The target was a BMC domain-containing protein from Clostridium, a member of the family that builds the shells of bacterial microcompartments.

Target sequence, possibly one domain of the protein: MNKSIGIIETLGYTAALIAADMMLKMAYVDIVKIETIGSGLVSTIIEGDIESVKVALEVGAEAARSSGELIGIHSIAKPLLDLKHEVL

The starting binder was a 92-residue minibinder: SKEYEEKAIKIILILLDLLMEVAGKSKDKLRKLYSVLVKNKGELDKVISSGDMEALKKWLIEVVEKKLIDILTEEEVKIVKEGIEEVFEEYN

Predicted starting complex, target first:
Amino acid sequence: MNKSIGIIETLGYTAALIAADMMLKMAYVDIVKIETIGSGLVSTIIEGDIESVKVALEVGAEAARSSGELIGIHSIAKPLLDLKHEVL
Amino acid sequence: SKEYEEKAIKIILILLDLLMEVAGKSKDKLRKLYSVLVKNKGELDKVISSGDMEALKKWLIEVVEKKLIDILTEEEVKIVKEGIEEVFEEYN
């Protein structure tokens, strides 16, 4: 429940798929959601221990960079309940 | 053109959610699923760029039937195919 969250943002769904594949392969994280945020921008949300999330974002970003366009990565250690609920 | 590219991507992401749900908690299945999609991304990009929703639907069904046969059971394939039909009815 209070797992850390990682977010990787890419231009295009292809980079998101490649990042997700690498993150699942190389780190102990779960993929919570992959969603479009408009105009080809895709957000992939992962969760796990903060250390696992950081490793995942590193390998995912490298994969996204080499095969597409990486916009950014973010991590949130043990996010507040309001952040999860305010995705209303 | 931009409108239905965004529509097609949204449909694909909804179907990815369905596939993840059907694959369940098996990380091995999930990893294999993403691997198949990555291997076929060039063809998918082409179909999305065409703007042909019927071609996209046919391609997705073909992937489920022919490229995911080692990952999904017959029942799971049936569920996913029904989900594809529903999504395309709703978004057309």
């Amino acid at each position: 429940m209070n797992k850390s969250i990682g977010i990787i943002e890419t231009l295009g769904y292809t980079a998101a798929l490649i990042a997700a594949d690498m993150m699942l392969k190389m780190a102990y994280v779960d993929i919570v959601k992959i969603e479009t945020i408009g105009s080809g921008l895709v957000s992939t949300i992962i969760e796990g221990d903060i250390e696992s999330v950081k490793v995942a974002l590193e390998v995912g970003a490298e994969a996204a960079r080499s095969s597409g366009e990486l916009i950014g990565i973010h991590s949130i250690a043990k996010p507040l309940l309001d952040l999860k609920h305010e995705v209303l | 053109s931009k409108e239905y590219e965004e529509k097609a991507i949204k449909i694909i992401l909804i179907l990815l959610d369905l596939l993840m749900e059907v694959a369940g908690k098996s990380k091995d299945k999930l990893r294999k699923l993403y691997s198949v999609l990555v291997k076929n991304k060039g063809e998918l990009d082409k179909v999305i760029s065409s703007g042909d929703m019927e071609a996209l639907k046919k391609w997705l069904i073909e992937v489920v039937e022919k490229k995911l046969i080692d990952i999904l059971t017959e029942e799971e394939v049936k569920i996913v195919k029904e989900g594809i039909e529903e999504v395309f009815e709703e978004y057309n």

The site on the target spanned a helical face (Tyr13, Thr14, Leu17, Ile18, Ala20, Asp21, Leu24 and Lys25), a loop (Ala27 to Val29) and strand residues (Asp30 to Thr36, and Val42). Every structure and binding outcome here was a computed prediction, with no affinity measurement behind it. Each mutant was compared with its parent, the best design up to that point.

## Mutant 1: K41G and D45M

Substituting K41G and D45M in the binder's second helix was predicted to be harmful. Neither the starting design nor the mutant could be placed reliably on the target, so contacts offered no explanation. Glycine generally destabilizes helices, which may have contributed.

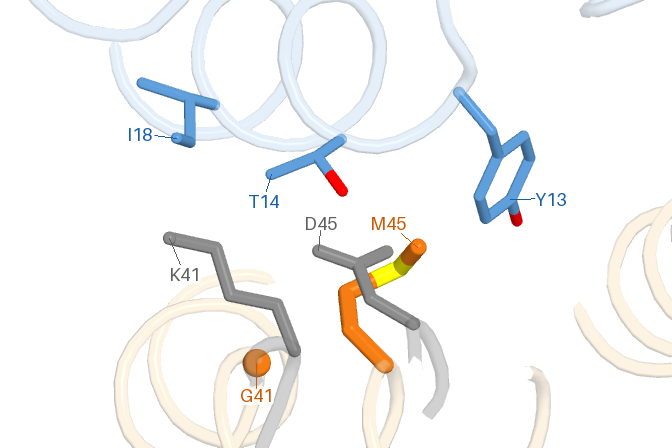
K41G and D45M are shown near target Tyr13, Thr14 and Ile18, with old side chains in gray, new ones in orange and target residues in blue. Each close-up shows one of several predicted models, with close polar atoms joined by dashes; the text counts only contacts that most of the models share.

## Mutant 2: E6Q and D45Y

Predicted affinity decreased with E6Q in the first helix and D45Y in the second. Both removed a negative charge from the binder, and tyrosine added bulk. The binding arrangement remained uncertain, leaving the cause unclear.

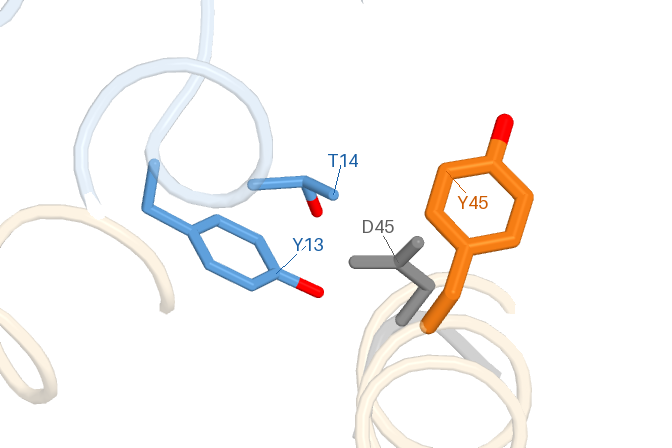
D45Y is shown with target Tyr13 and Thr14.

## Mutant 3: S35A and L44V

The second-helix pair S35A and L44V was predicted to be damaging. Alanine usually suits a helix, whereas valine is shorter than leucine and less comfortable there. Without a dependable model of either complex, their effects could not be traced.

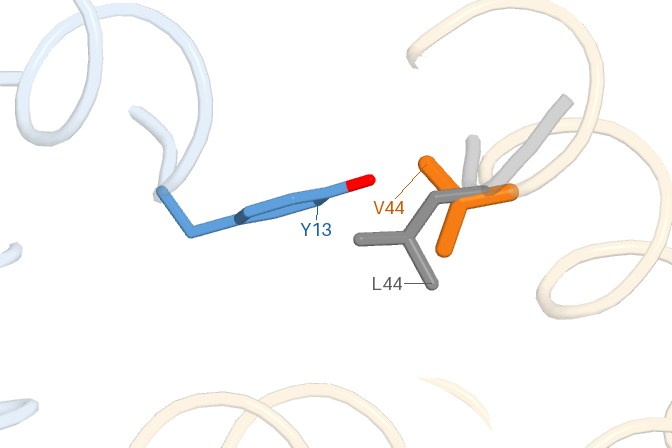
L44V is shown beside target Tyr13.

## Mutant 4: L16F and K67R

Combining L16F in the first helix with K67R in the third decreased predicted affinity. One enlarged a hydrophobic side chain and the other preserved a positive charge. Again there were no trustworthy contacts to compare, and the starting design remained the parent.

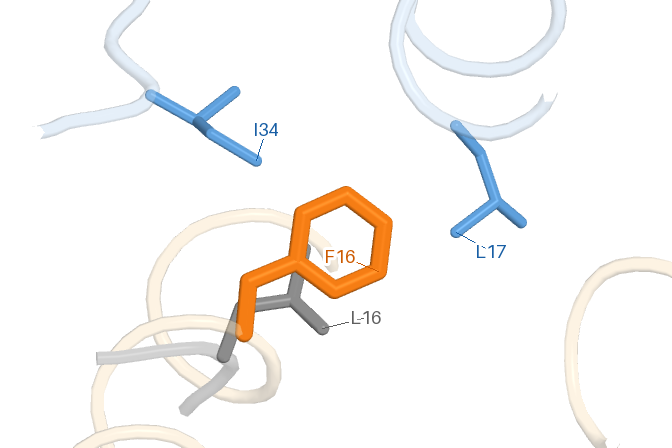
L16F is shown with target Leu17 and Ile34.

## Mutant 5: K27R and Y34L

Together, K27R and Y34L in the second helix were predicted to be advantageous. The previously unplaced binder now took up a defined position. Its Arg27 hydrogen-bonded to the backbone of target Leu24, Ala27 and Val29 and rested against Tyr28, while its Leu34 lay against target Ala20 and Asp21.

Arginine's broad guanidinium group can donate hydrogen bonds to several carbonyls at once, such as those exposed where a helix turns into a loop. Leucine plausibly fitted the target's helical face more easily than the larger tyrosine. Their contributions were not separated, and both were carried forward.

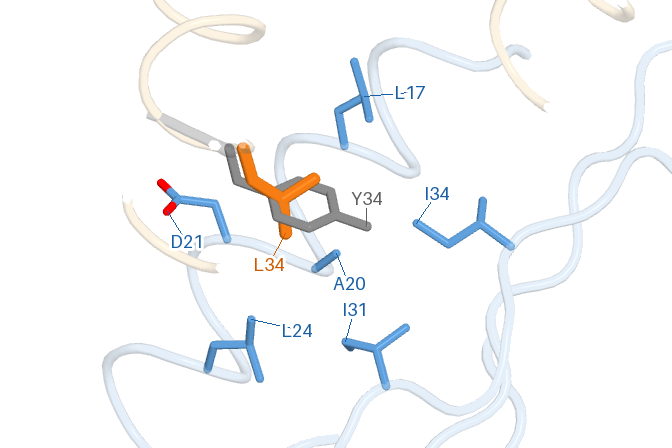
Y34L is shown among target Leu17, Ala20, Asp21, Leu24, Ile31 and Ile34.

## Mutant 6: L30F and R31Y

Introducing L30F and R31Y into the second helix was predicted to be harmful. In the parent, binder Leu30 touched target Leu24 and Ile31, and binder Arg31 lay along target Leu24 and Lys25. The mutant had no reliable placement. Adjacent aromatic rings may have been too bulky or rigid for the surface around Leu24.

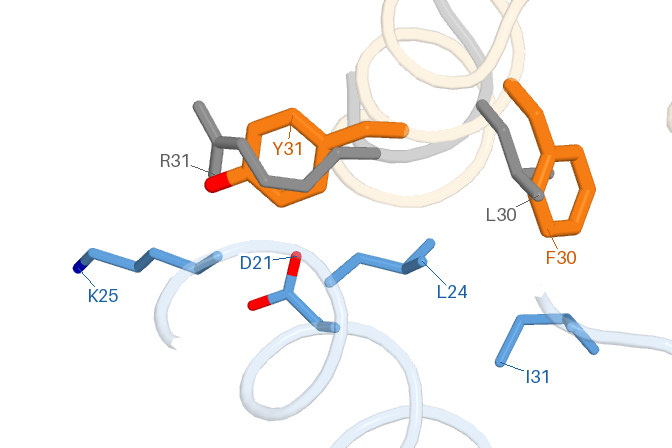
L30F and R31Y are shown with target Asp21, Leu24, Lys25 and Ile31.

## Mutant 7: R27F and D45H

Predicted affinity decreased sharply with R27F and D45H. These replaced the arginine that engaged the target loop's backbone and an aspartate that hydrogen-bonded to target Tyr13, and the complex became uncertain. Phenylalanine's side chain cannot donate hydrogen bonds to carbonyls, a likely cost, although histidine may have shared the blame.

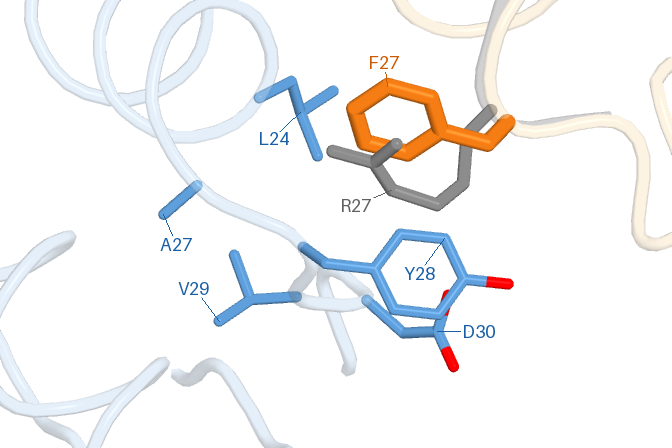
R27F is shown with target Leu24, Ala27, Tyr28, Val29 and Asp30.

## Mutant 8: R27D

On its own, R27D was predicted to be severely damaging. The parent's hydrogen bonds to target Leu24, Ala27 and Val29 and its contact with Tyr28 gave way to an unresolved binding mode. Aspartate is short and accepts hydrogen bonds, and its negative charge would be unwelcome near carbonyl oxygens and target Asp30. This single substitution showed how heavily the prediction depended on binder position 27.

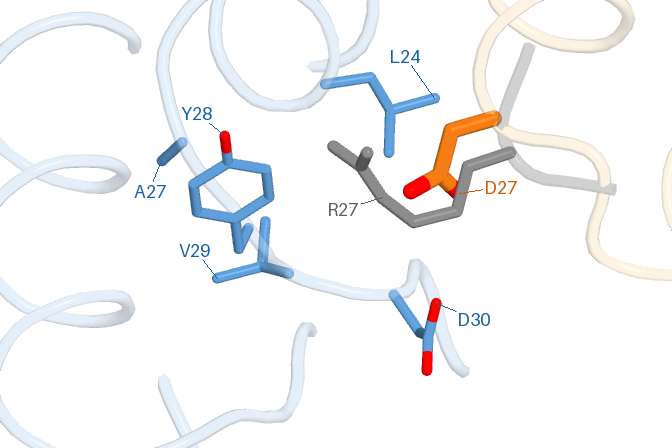
R27D is shown with target Leu24, Ala27, Tyr28, Val29 and Asp30.

## Mutant 9: K41R

The conservative substitution K41R in the second helix was predicted to be helpful. Lysine and arginine both lay against target Thr14 and Ile18, so the contacts did not explain the gain. Arginine's larger, flat end may have covered that patch better. This mutant became the parent.

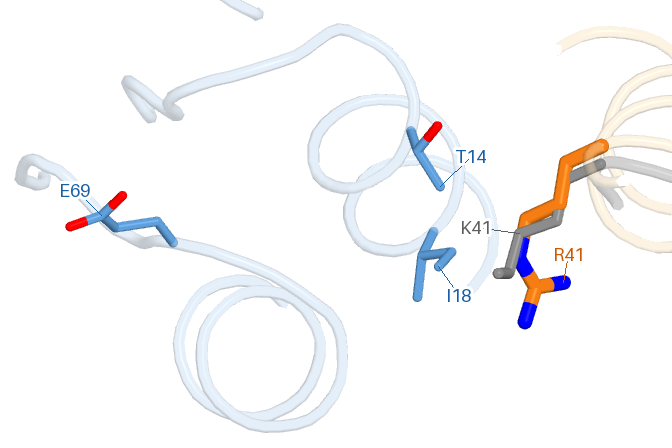
K41R is shown with target Thr14, Ile18 and Glu69.

## Mutant 10: I12L and K81L

With I12L in the first helix and K81L in the fourth, predicted affinity increased. Binder Ile12 had made no persistent target contact, but Leu12 reached target Tyr13. Leucine branches farther from the backbone, which may have helped it meet the ring. Position 81 stayed clear of the target, though an indirect benefit could not be excluded. Both substitutions were kept.

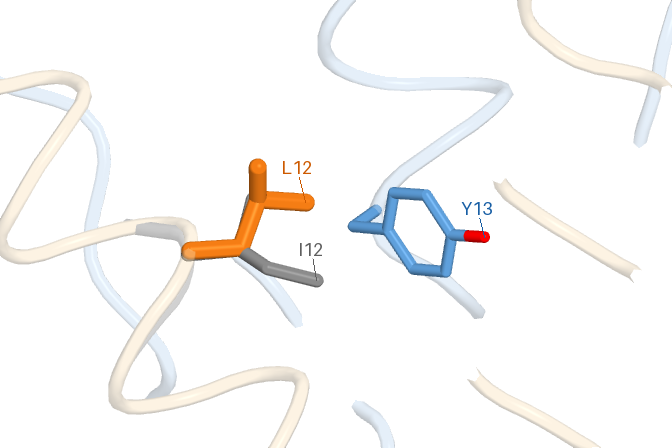
I12L is shown beside target Tyr13.

## Mutant 11: L12R and L13S

The first-helix substitutions L12R and L13S were predicted to be very harmful. Binder Leu12 had touched target Tyr13, and binder Leu13 had leaned on the target strand at Glu35 and Thr36. The mutant could no longer be positioned with confidence. Trading these leucines for a charged residue and a small polar one probably removed hydrophobic surface needed for packing.

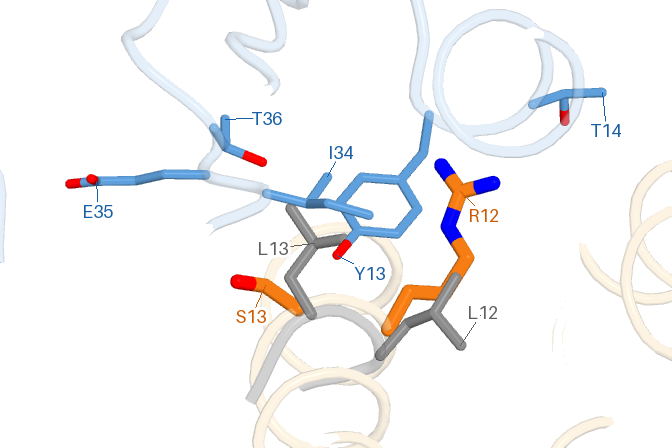
L12R and L13S are shown with target Tyr13, Thr14, Ile34, Glu35 and Thr36.

## Mutant 12: R27K and R41P

Pairing R27K with R41P was predicted to be damaging. Binder Lys27 kept the backbone hydrogen bond to target Val29 and formed a salt bridge with Asp30, but lacked arginine's contacts with Leu24, Ala27 and Tyr28. Binder Pro41 only grazed target Thr14 and Ile18, whereas arginine had sat against Ile18.

Contacts around target Tyr13 also shifted: binder Ile9 and Asp45 lost theirs, while Leu13 and Leu16 gained contact and Leu12 gained a backbone hydrogen bond. Lysine's narrower hold on the loop, proline's tendency to distort helices, or both could have caused the decline.

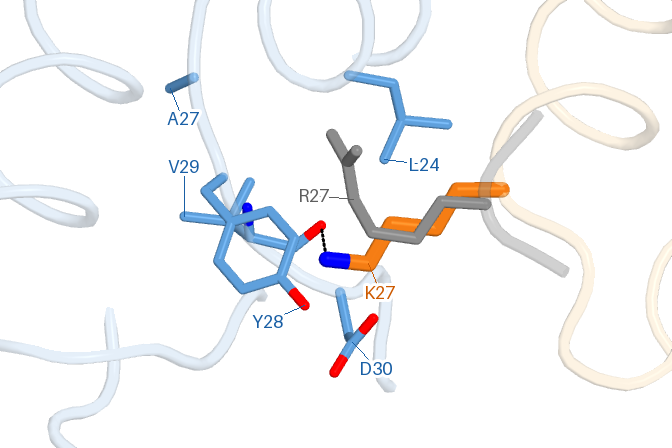
R27K is shown with target Leu24, Ala27, Tyr28, Val29 and Asp30.

## Mutant 13: I9K and D45Q

A large decrease in predicted affinity followed I9K and D45Q. Yet binder Lys9 still touched target Tyr13, and Gln45 still hydrogen-bonded to it. Elsewhere, binder Met20 gained contacts with target Lys33 and Ile34, while binder Leu13 lost target Glu35 and binder Leu16 lost target Ile34.

These modest shifts did not account for so large a drop. Placing a charge in the hydrophobic surroundings of Tyr13, or removing Asp45's charge, may have weakened interactions that looked intact.

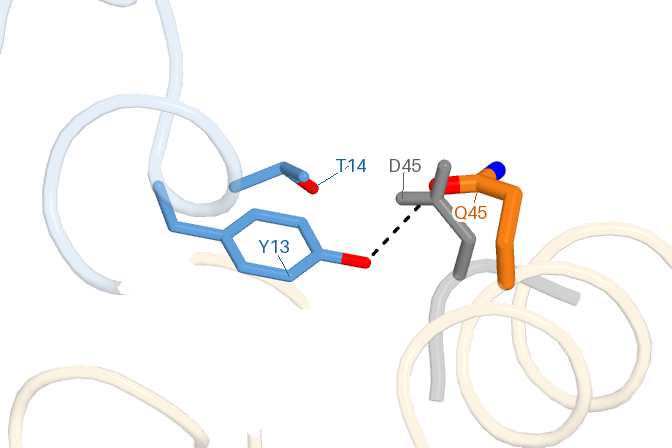
D45Q is shown with target Tyr13 and Thr14.

## Mutant 14: G24K and K25I

In the loop between the binder's first two helices, G24K and K25I were predicted to be advantageous. Neither position held a lasting target contact before or after. Binder Arg27 gained packing against target Leu24, while binder Leu16 lost target Ile34 and binder Val38 lost target Asp21. Replacing flexible glycine might have steadied the loop, but the contacts gave no clear reason. The pair passed into the next parent.

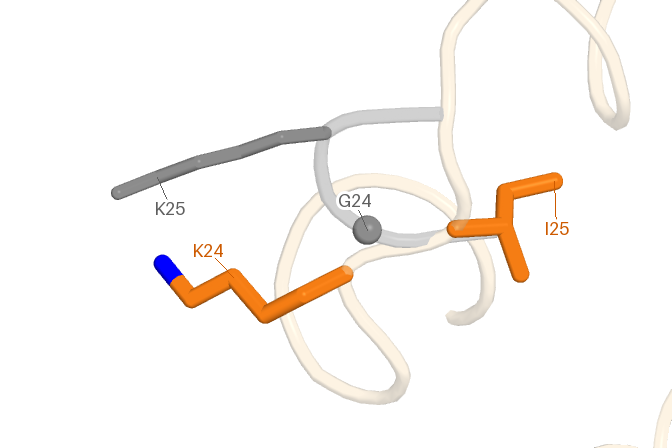
G24K and K25I are shown, with no target residue close enough to draw.

## Mutant 15: A23K and K29I

Predicted affinity increased with A23K at the end of the first helix and K29I early in the second. Neither position engaged the target consistently in parent or mutant. The only contact changes were losses, between binder Lys10 and target Thr36 and between binder Leu37 and target Leu17. The benefit was therefore unexplained and possibly arose within the binder's own fold. Both substitutions were retained.

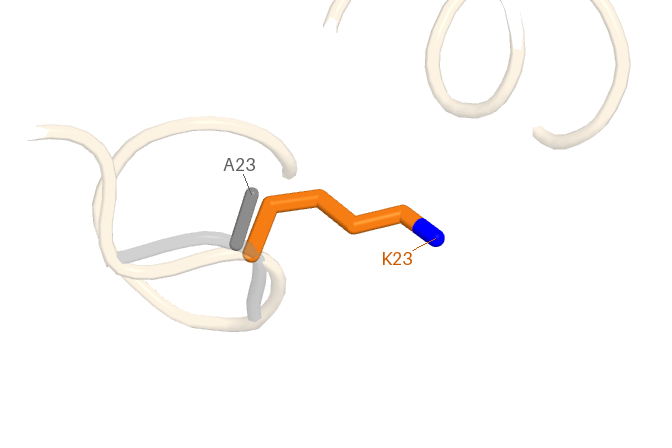
A23K is shown, with no target residue near enough to include.

## Mutant 16: L13F and M20L

Making L13F and M20L in the first helix was predicted to be harmful. Binder Leu13 had touched target Ile34, Glu35 and Thr36; phenylalanine gave up Glu35 but added Tyr13, Leu17 and Val42. Binder Leu20 only brushed target Ile31, which methionine had contacted more fully. Binder Lys10 regained target Thr36, and binder Asp45 gained a backbone hydrogen bond with target Tyr13.

Broader contact thus did not ensure a better prediction. The ring may have crowded the site, or the shorter leucine may have left a gap.

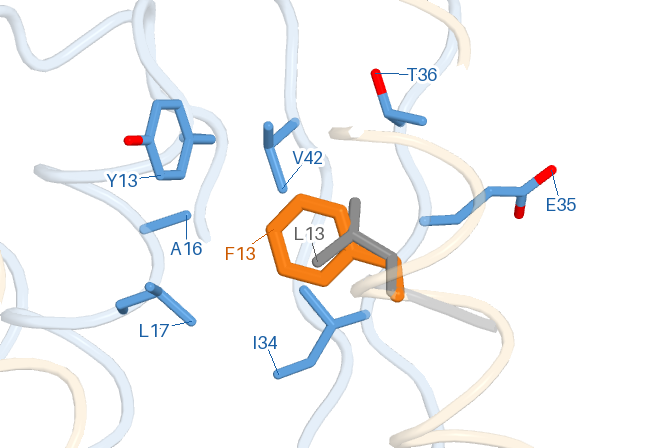
L13F is shown among target Tyr13, Ala16, Leu17, Ile34, Glu35, Thr36 and Val42.

## The final design and the target's preferences

Mutant 15 was the best design, with a confidently modelled interface and far better predicted binding than the start. It carried I12L, A23K, G24K, K25I, K27R, K29I, Y34L, K41R and K81L.

Final sequence: SKEYEEKAIKILLILLDLLMEVKKISRDILRKLLSVLVKNRGELDKVISSGDMEALKKWLIEVVEKKLIDILTEEEVKIVLEGIEEVFEEYN

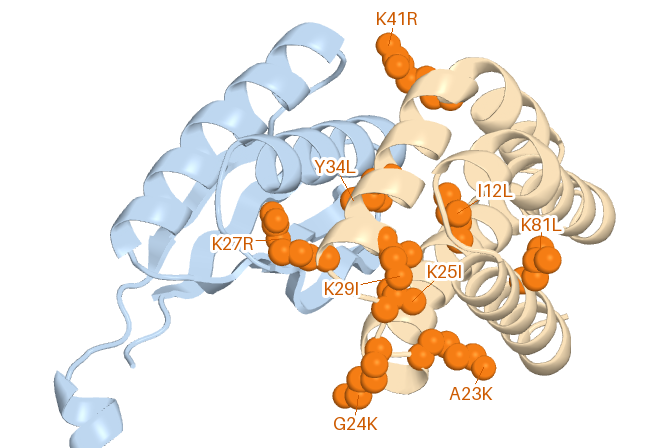
The final complex is shown with the target in pale blue, the binder in pale orange and side chains that differ from the start as orange spheres.

The predictions favored arginine at binder position 27, donating hydrogen bonds to the backbone of target Leu24, Ala27 and Val29. Along the target's helical face, they favored aliphatic residues at binder positions 30, 34 and 38, flanked by Arg31 and Arg41. Arginine outperformed lysine at 41 in a direct comparison.

Target Tyr13 was enclosed by the hydrophobic binder residues Ile9, Leu12, Leu44 and Ile48, with Asp45 supplying a hydrogen bond. Along the target strand, binder Leu13 covered Ile34 to Thr36, Met20 reached Ile31, and Asp17 formed a salt bridge with Lys33. Binder positions 17, 38 and 48 were never varied, so their roles rested on the model alone.

The clearest thing to avoid was aspartate at binder position 27. On the evidence of paired substitutions only, the predictions also disfavored aromatics at 13, 27, 30 and 31, polar or charged residues at 9, 12 and 13, leucine at 20, glycine or proline at 41, and the replacements tried for Asp45.